# Designing a minibinder against a DinB-like protein

The target is a DinB-like domain-containing protein from Bacteroidota.

Target sequence: MKTTLLENLEKSRNYTIQTAQSMPENKFDFKPVDEVWSFKELIHHIAYCIQWMEDNFLKNKEADWAPPSVKGSKSEIIDYINKAYADVTSTIKGVEKLTDAQINGVYAIIDHSTHHRGQAVTYLRCNHIDPPEYVFLA

Starting binder sequence: SEEERREIAKRLIRLQERLFEKMQEVAPGLSGEERNRLRSGYDQFTQDAFERALENGMDSVFSELR

Predicted structure:
């Protein structure tokens, strides 16, 4: 059970990182239309939500919704994603047996990341950039 | 055209939000394997949707979701 969750989490991380890396630095603030987030804001949102869901669902903390300001270079935002995923991995490994609520929390992290990663692909396509190949589960 | 690309992006972003809302409604009742298949289907859809819409119009994308 934990092995399968960790494998899915790693696939989520890899695909999310590759998708974010596909957008050039000079286009990281791109907005297809004014009504939506910039690419940077979208990617930052993924990382913050992973941390928030980890706190609330895996650690049973009642963390407030208080996203930090969206600042930094492309590499800094990608480092934030990597840190968020790494923290979840450490939390899972530190628990001998996950509760059903914690298992559902890990799935929620992966599902939410998948959703916004799909939106990021739309941003890439809009800019004539081919997205990375999606991860297909066998 | 670039204007067409931006309009497609706007519509897909909104459609993707609706798809996620539906995913959240059904996910609690699914096994882990069923969730994985749902996610894989979503990834496959989002990979191709923009270019499908560009070639065949947004209606072709809506039809595929059934």
């Amino acid at each position: 059970m934990k092995t399968t969750l960790l494998e899915n989490l790693e696939k989520s991380r890899n695909y999310t990182i590759q998708t974010a890396q596909s957008m050039p630095e000079n286009k990281f603030d791109f907005k297809p239309v004014d009504e939506v987030w910039s690419f940077k804001e979208l990617i930052h949102h993924i990382a913050y939500c992973i941390q928030w869901m980890e706190d609330n669902f895996l650690k049973n903390k009642e963390a407030d919704w208080a996203p930090p300001s969206v600042k930094g270079s492309k590499s800094e935002i990608i480092d934030y994603i990597n840190k968020a995923y790494a923290d979840v991995t450490s939390t899972i490994k530190g628990v001998e047996k996950l509760t059903d609520a914690q298992i559902n929390g890990v799935y929620a992290i992966i599902d939410h990341s998948t959703h916004h990663r799909g939106q990021a692909v739309t941003y890439l396509r809009c800019n004539h950039i081919d997205p990375p190949e999606y991860v297909f589960l066998a | 055209s670039e204007e067409e690309r931006r309009e497609i992006a706007k519509r897909l972003i909104r459609l993707q939000e609706r798809l996620f809302e539906k995913m959240q409604e059904v996910a609690p009742g699914l096994s882990g394997e069923e969730r994985n298949r749902l996610r894989s289907g979503y990834d496959q859809f989002t990979q191709d949707a923009f270019e499908r819409a560009l070639e065949n119009g947004m209606d072709s994308v809506f039809s595929e979701l059934r």

Every structure and binding effect described here is a computed estimate, and none has been measured.

## 1. T46N and S60A

Binder Thr46, in helix 2, rests against target Gly118, while Ser60 in helix 3 makes no lasting contact. The mutant is expected to be a stronger binder, and both edits are carried forward. Asn46 still rests on Gly118 and Ala60 stays clear of the target, so the contacts do not explain the gain.

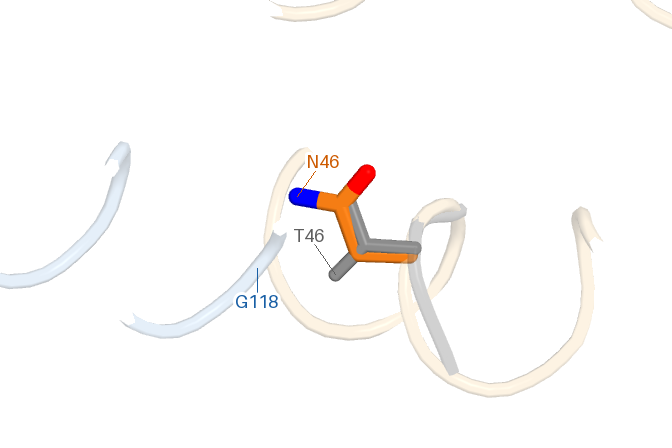
T46N beside target Gly118, with the old side chain in gray, the new one in orange and target residues in blue. Only one of the repeated predictions is pictured each time, with dashes for its possible hydrogen bonds; the text follows the consensus of the predictions, so the two can differ.

## 2. K10R and M58P

Binder Lys10, in helix 1, lies against target Val33; Met58 in helix 3 is off the interface. Predicted binding is essentially unchanged, and neither edit is kept. Arg10 retains Val33 and adds a salt bridge to target Glu35, but an extra charge pair need not bring a net gain.

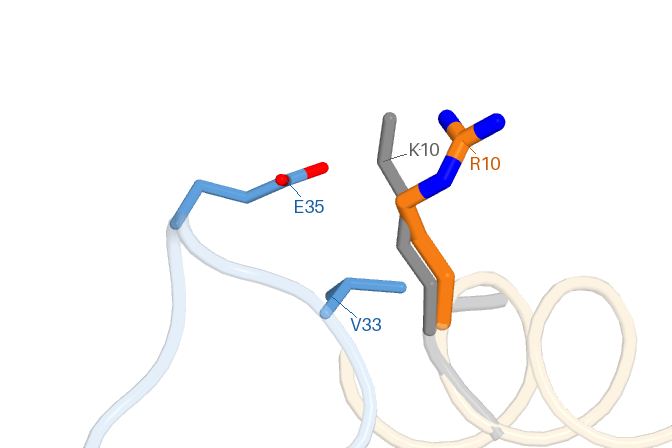
K10R with target Val33 and Glu35.

## 3. E2R and M23L

In binder helix 1, Glu2 hydrogen-bonds to target His128 and Met23 contacts target Asp111. This mutant ranks far lower. Neither new residue holds a contact, the binder shifts, and hydrogen bonds to target His115, Gln119 and Cys126 disappear. Either edit could have unsettled the helix's placement.

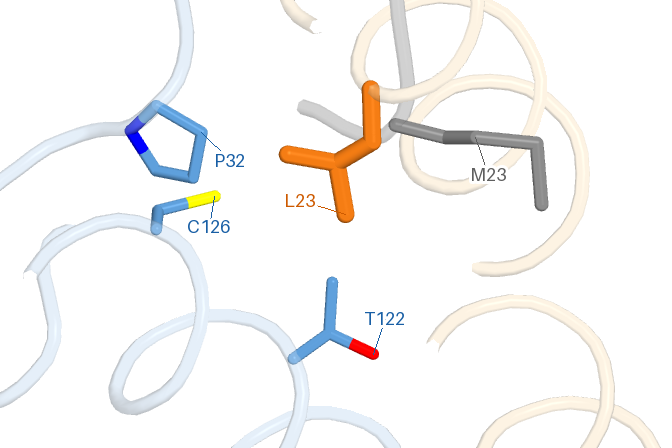
M23L in superimposed models, with target Pro32, Thr122 and Cys126.

## 4. N36I and F50A

In binder helix 2, Asn36 only grazes target Asn8, while Phe50 covers target Arg125 and Cys126. Predicted binding is reduced. Ile36 remains marginal, and Ala50 touches Thr122 and Arg125 but not Cys126, which binder Arg5 and Ala9 also lose. The ring may support this whole patch.

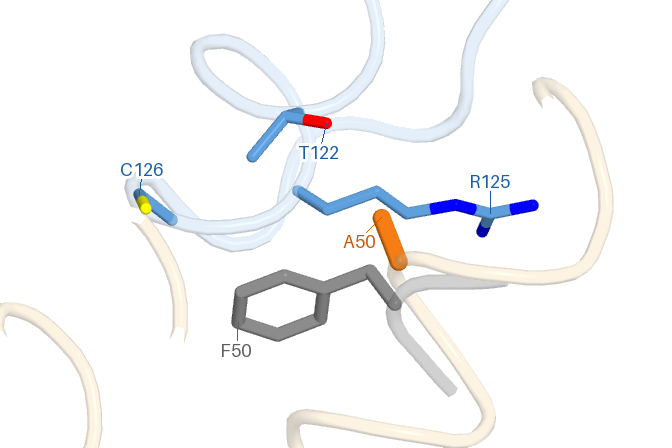
F50A with target Thr122, Arg125 and Cys126.

## 5. N46K and F50Y

Binder Asn46 sits against target Gly118, one turn from Phe50 on target Arg125 and Cys126. The mutant comes out far behind in the prediction, with no reliable placement on the target. A long, charged lysine or tyrosine's added hydroxyl may be hard to accommodate here.

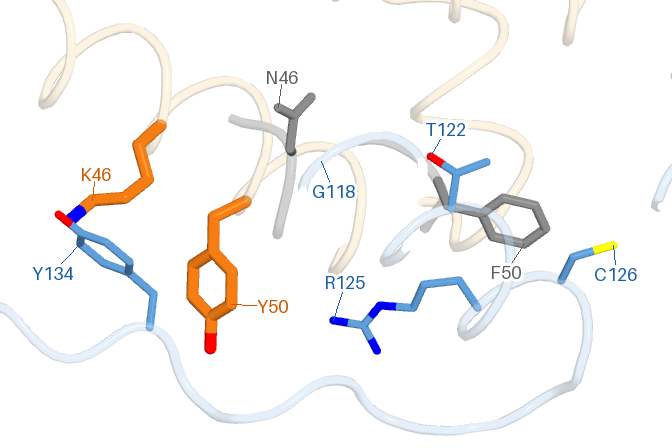
F50Y and N46K in superimposed models, with target Gly118, Thr122, Arg125, Cys126 and Tyr134.

## 6. A9L and Y42N

Binder Ala9 nestles against target Pro32 and Cys126. Tyr42 lies on target Thr114 and His115, hydrogen-bonding to the latter. By the score, the mutant is greatly inferior. It docks differently, and neither new residue keeps a contact. Leucine may crowd a tight spot, or asparagine may be too short to replace the ring.

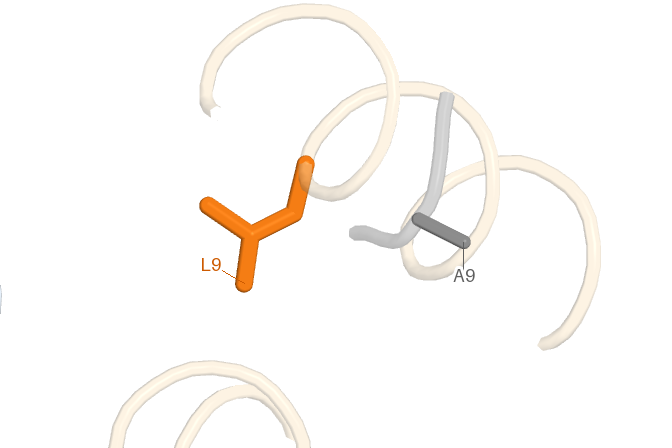
Close-up of A9L in superimposed models.

## 7. F20L and F50L

Binder Phe20, in helix 1, spans target Asp111, His112 and His115; Phe50 covers target Arg125 and Cys126. A weaker binder is expected. Leu50 keeps both partners, though nearby Arg5 loses hydrogen bonds, and Leu20 reaches only His115. Leucine is hydrophobic too, but probably cannot match a ring's broad, flat surface.

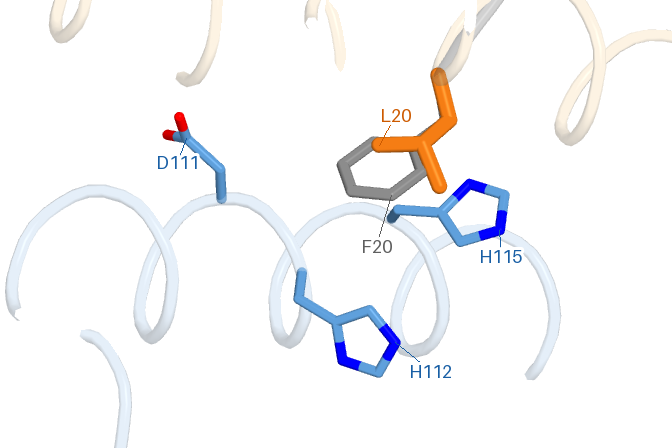
F20L with target Asp111, His112 and His115.

## 8. Q47N and F50V

Binder Gln47, in helix 2, hydrogen-bonds to target Tyr15 and the Pro132 backbone, and through its own backbone to Arg125. Phe50 lies on target Arg125 and Cys126. The mutant ranks lower. Asn47, one carbon shorter, loses these bonds, and Val50 trades Cys126 for Thr122. Lost reach could matter at either position.

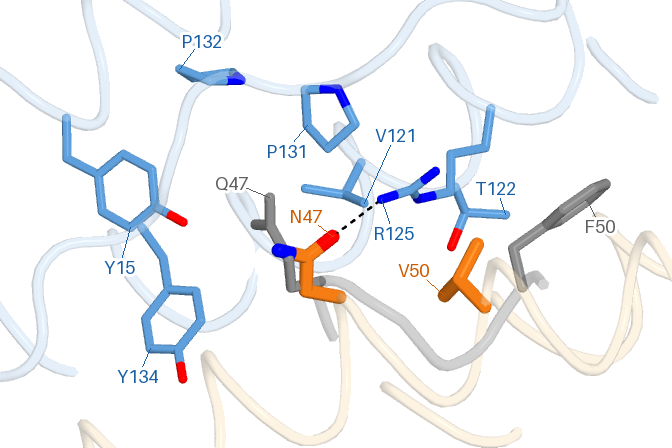
Q47N and F50V with target Tyr15, Val121, Thr122, Arg125, Pro131, Pro132 and Tyr134.

## 9. R5S and K10L

Binder Arg5 hydrogen-bonds to target His128 and the backbone of Arg125 and Cys126, while Lys10 touches target Val33. Predicted binding falls. Leu10 keeps Val33, but Ser5 holds nothing, and binder Glu2 and Ala9 lose their contacts too. Arginine's long, donor-rich side chain probably secures this end of helix 1.

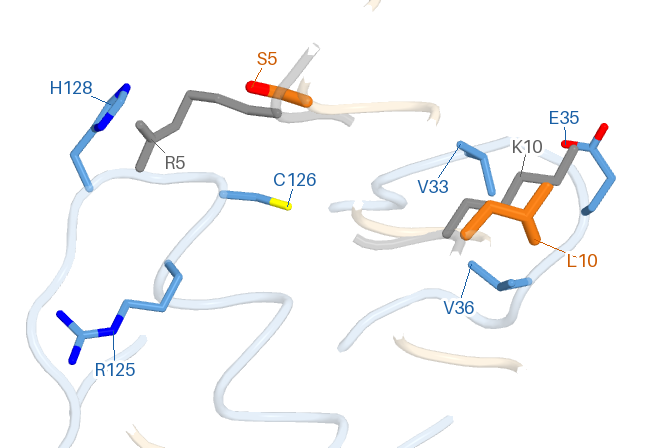
R5S and K10L with target Val33, Glu35, Val36, Arg125, Cys126 and His128.

## 10. A9Q and L12Y

Binder Ala9 fits against target Pro32 and Cys126, and Leu12, a turn along, against target Thr122. The mutant is expected to be a much weaker binder, and no dependable complex emerges. Both edits add bulk and polarity where the helix presumably needs to approach closely.

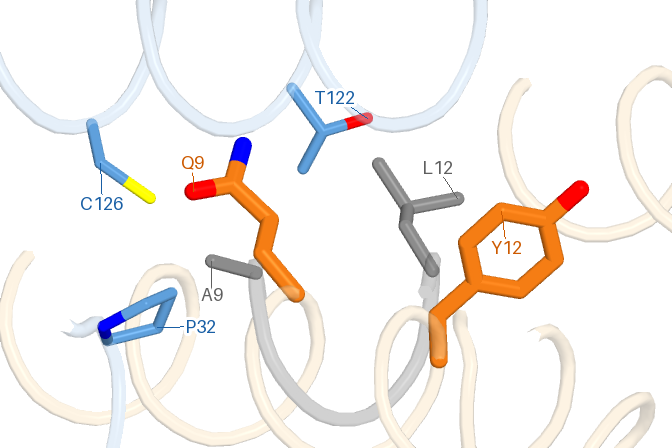
A9Q and L12Y with target Pro32, Thr122 and Cys126.

## 11. F20L and F50D

Binder Phe20 contacts target Asp111, His112 and His115, and Phe50 contacts target Arg125 and Cys126. This pair ranks far lower, leaving the binder's position uncertain. Mutant 7 also carries Leu20 and loses less, which points to Asp50. Even beside an arginine, this position seems to prefer nonpolar surface to negative charge.

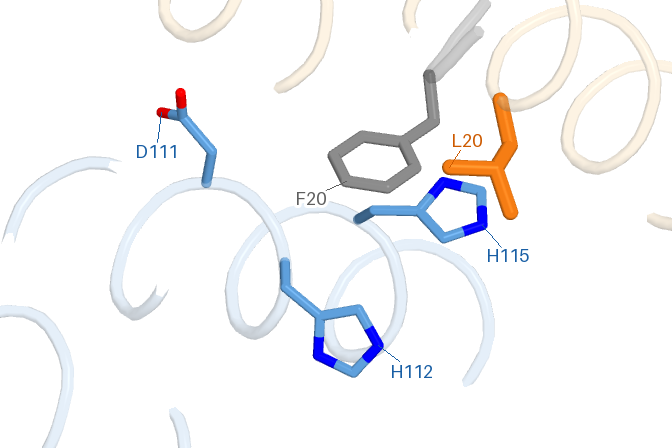
F20L beside target Asp111, His112 and His115.

## 12. F20Q and A27P

Binder Phe20 lies across target Asp111, His112 and His115, while Ala27, late in helix 1, just brushes Asp111. Predicted binding is sharply reduced, with no trustworthy docking. Glutamine removes the aromatic surface and proline can distort a helix, so either may be responsible.

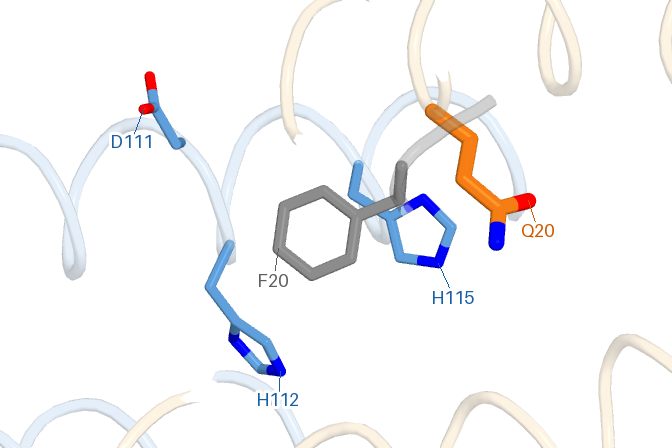
F20Q with target Asp111, His112 and His115.

## 13. Y42E and Q44M

Binder Tyr42 engages target Thr114 and His115, and Gln44, also in helix 2, touches target Tyr134. The prediction puts the mutant far behind and cannot place it with confidence. Together with mutant 6, this suggests that the tyrosine ring matters, although neither isolates its loss.

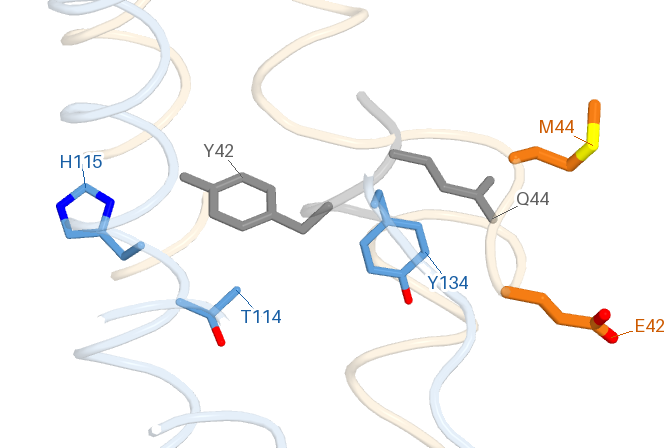
Q44M and Y42E in superimposed models, with target Thr114, His115 and Tyr134.

## 14. F20R and S40D

Binder Phe20 covers target Asp111, His112 and His115; Ser40 in helix 2 skims target Tyr134 and Phe136. The mutant is inferior by the score. Asp40 stays peripheral, and Arg20 contacts only His115, forming no salt bridge with Asp111. Length and charge appear to be poor substitutes for the ring.

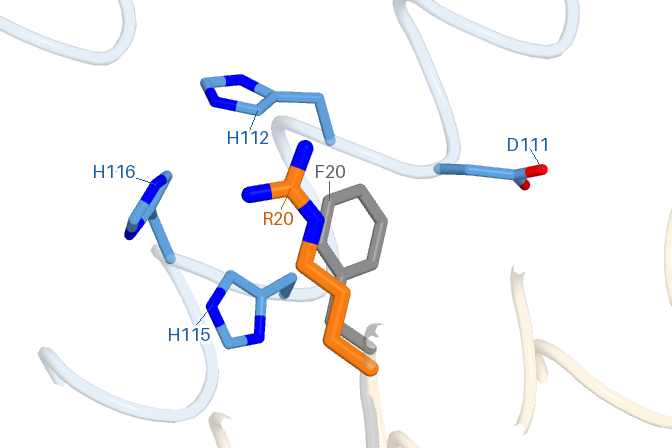
F20R with target Asp111, His112, His115 and His116.

## 15. K10R and E17D

In binder helix 1, Lys10 rests on target Val33, while Glu17 makes only glancing contact with target His115 and Gln119. Predicted binding is improved, and this mutant becomes the best design so far. Arg10 keeps Val33, and Asp17 hydrogen-bonds to both His115 and Gln119. The shorter side chain may position its carboxylate better. Since K10R brought no gain alongside M58P, E17D is the likelier contributor, though it is not tested alone.

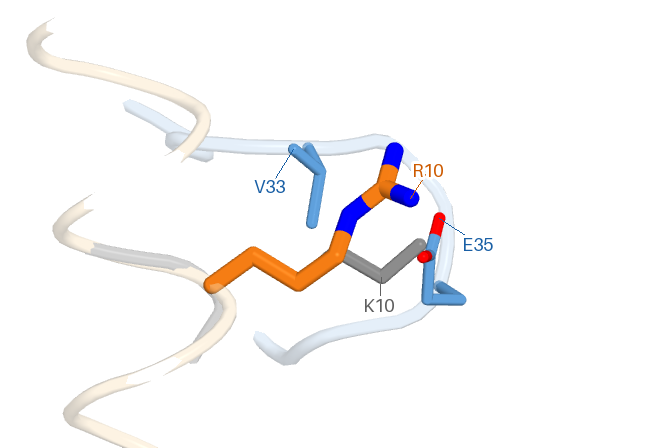
K10R beside target Val33 and Glu35.

## 16. M23F and D43E

Binder Met23 has no stable contact in the best design so far. Asp43, in helix 2, sits against target Tyr15 and Tyr134 and forms a salt bridge with Arg117. The mutant ranks lower. Phe23 reaches target Asp111, and Glu43 keeps the old partners while adding Thr114, which binder Tyr42 loses. Binder Glu51 also comes near target Asp130. Crowding or charge repulsion may outweigh the added contacts.

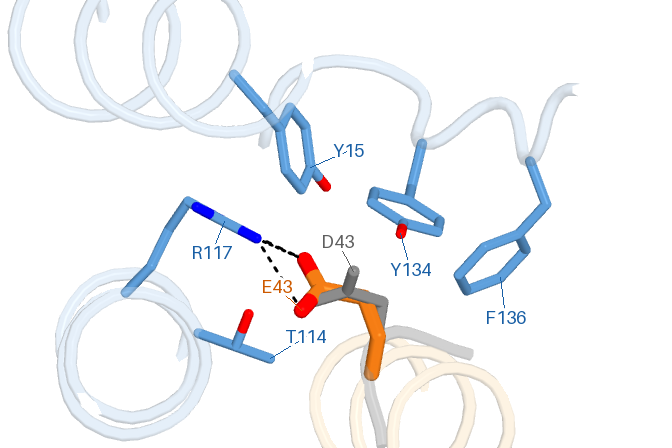
D43E with target Tyr15, Thr114, Arg117, Tyr134 and Phe136.

## 17. F20L and S40Y

Binder Phe20 spans target Asp111, His112 and His115, and Ser40 now rests on target Phe136. The mutant is expected to be a far weaker binder. Leu20 again keeps only His115, Tyr40 merely grazes target Trp37, and the binder slides, losing target Pro32 and Tyr107. Tyrosine may be too bulky here, compounding the loss of Phe20.

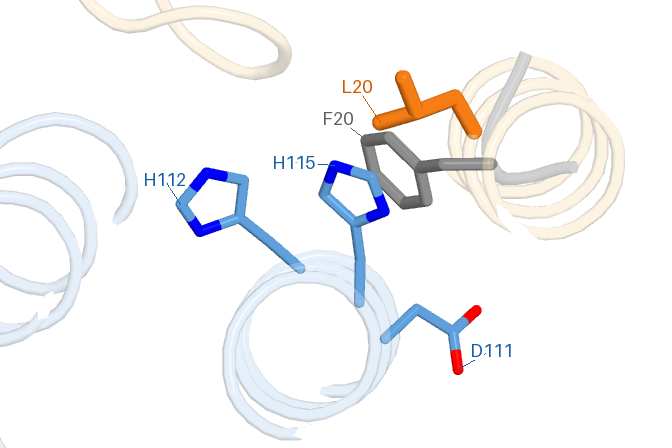
F20L alongside target Asp111, His112 and His115.

## 18. R6V and R10K

In the best design so far, binder Arg6 lies on target Phe30 and Pro32 and hydrogen-bonds to the backbone of Lys31 and Pro32. Arg10 touches target Val33. The mutant comes out behind in the prediction. Lys10 keeps Val33, but Val6 hardly reaches the loop, and its side chain cannot donate hydrogen bonds, which probably explains the decline.

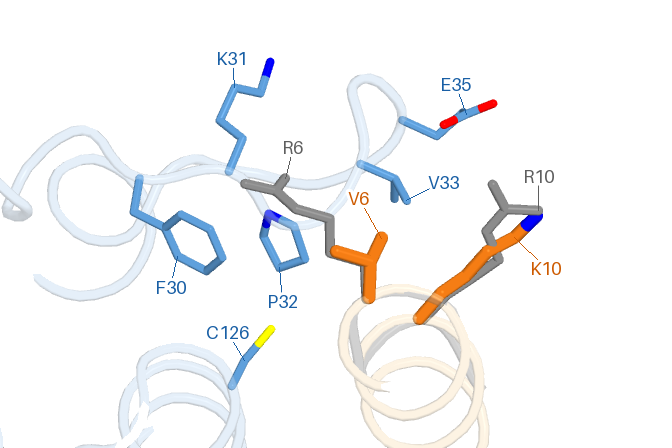
R6V and R10K with target Phe30, Lys31, Pro32, Val33, Glu35 and Cys126.

## What the predictions favor

The best design overall is mutant 15, which carries K10R, E17D, T46N and S60A and ranks above the starting binder.

Final sequence: SEEERREIARRLIRLQDRLFEKMQEVAPGLSGEERNRLRSGYDQFNQDAFERALENGMDAVFSELR

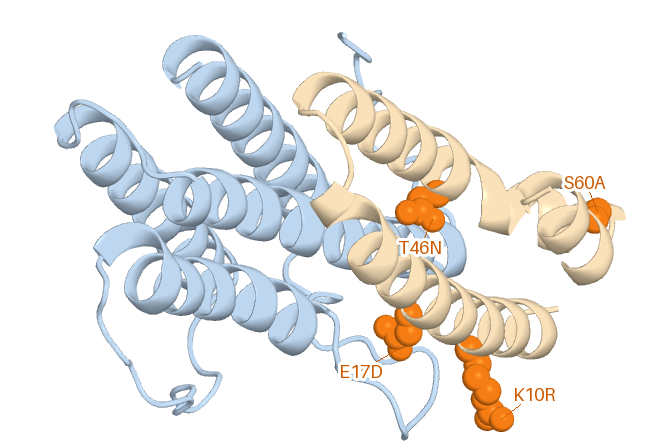
The final complex, with the target in pale blue, the binder in pale orange and the changed side chains as orange spheres.

Binder helices 1 and 2 carry the modelled interface. Because the edits come in pairs, preferences at single positions remain inferences.

The predictions favor rings at binder positions 20, 42 and 50: phenylalanine across target Asp111, His112 and His115, tyrosine on Thr114, and phenylalanine over Arg125 and Cys126. They also favor compact nonpolar residues where helix 1 approaches closely, with Ala9 against target Pro32 and Cys126, and Leu12 against Thr122.

Polar side chains appear to need a suitable length. Binder Arg5 and Arg6 reach the target's backbone, Gln47 reaches Tyr15 and Pro132, and the short Asp17 and Asp43 meet His115 and Gln119, and Arg117, respectively. Asn46 is accommodated against target Gly118, and position 10 keeps its contact with Val33 as lysine, arginine or leucine.

The predictions argue against replacing the rings, shortening binder Arg5, Arg6 or Gln47, and adding bulk at positions 9, 12, 40 or 46.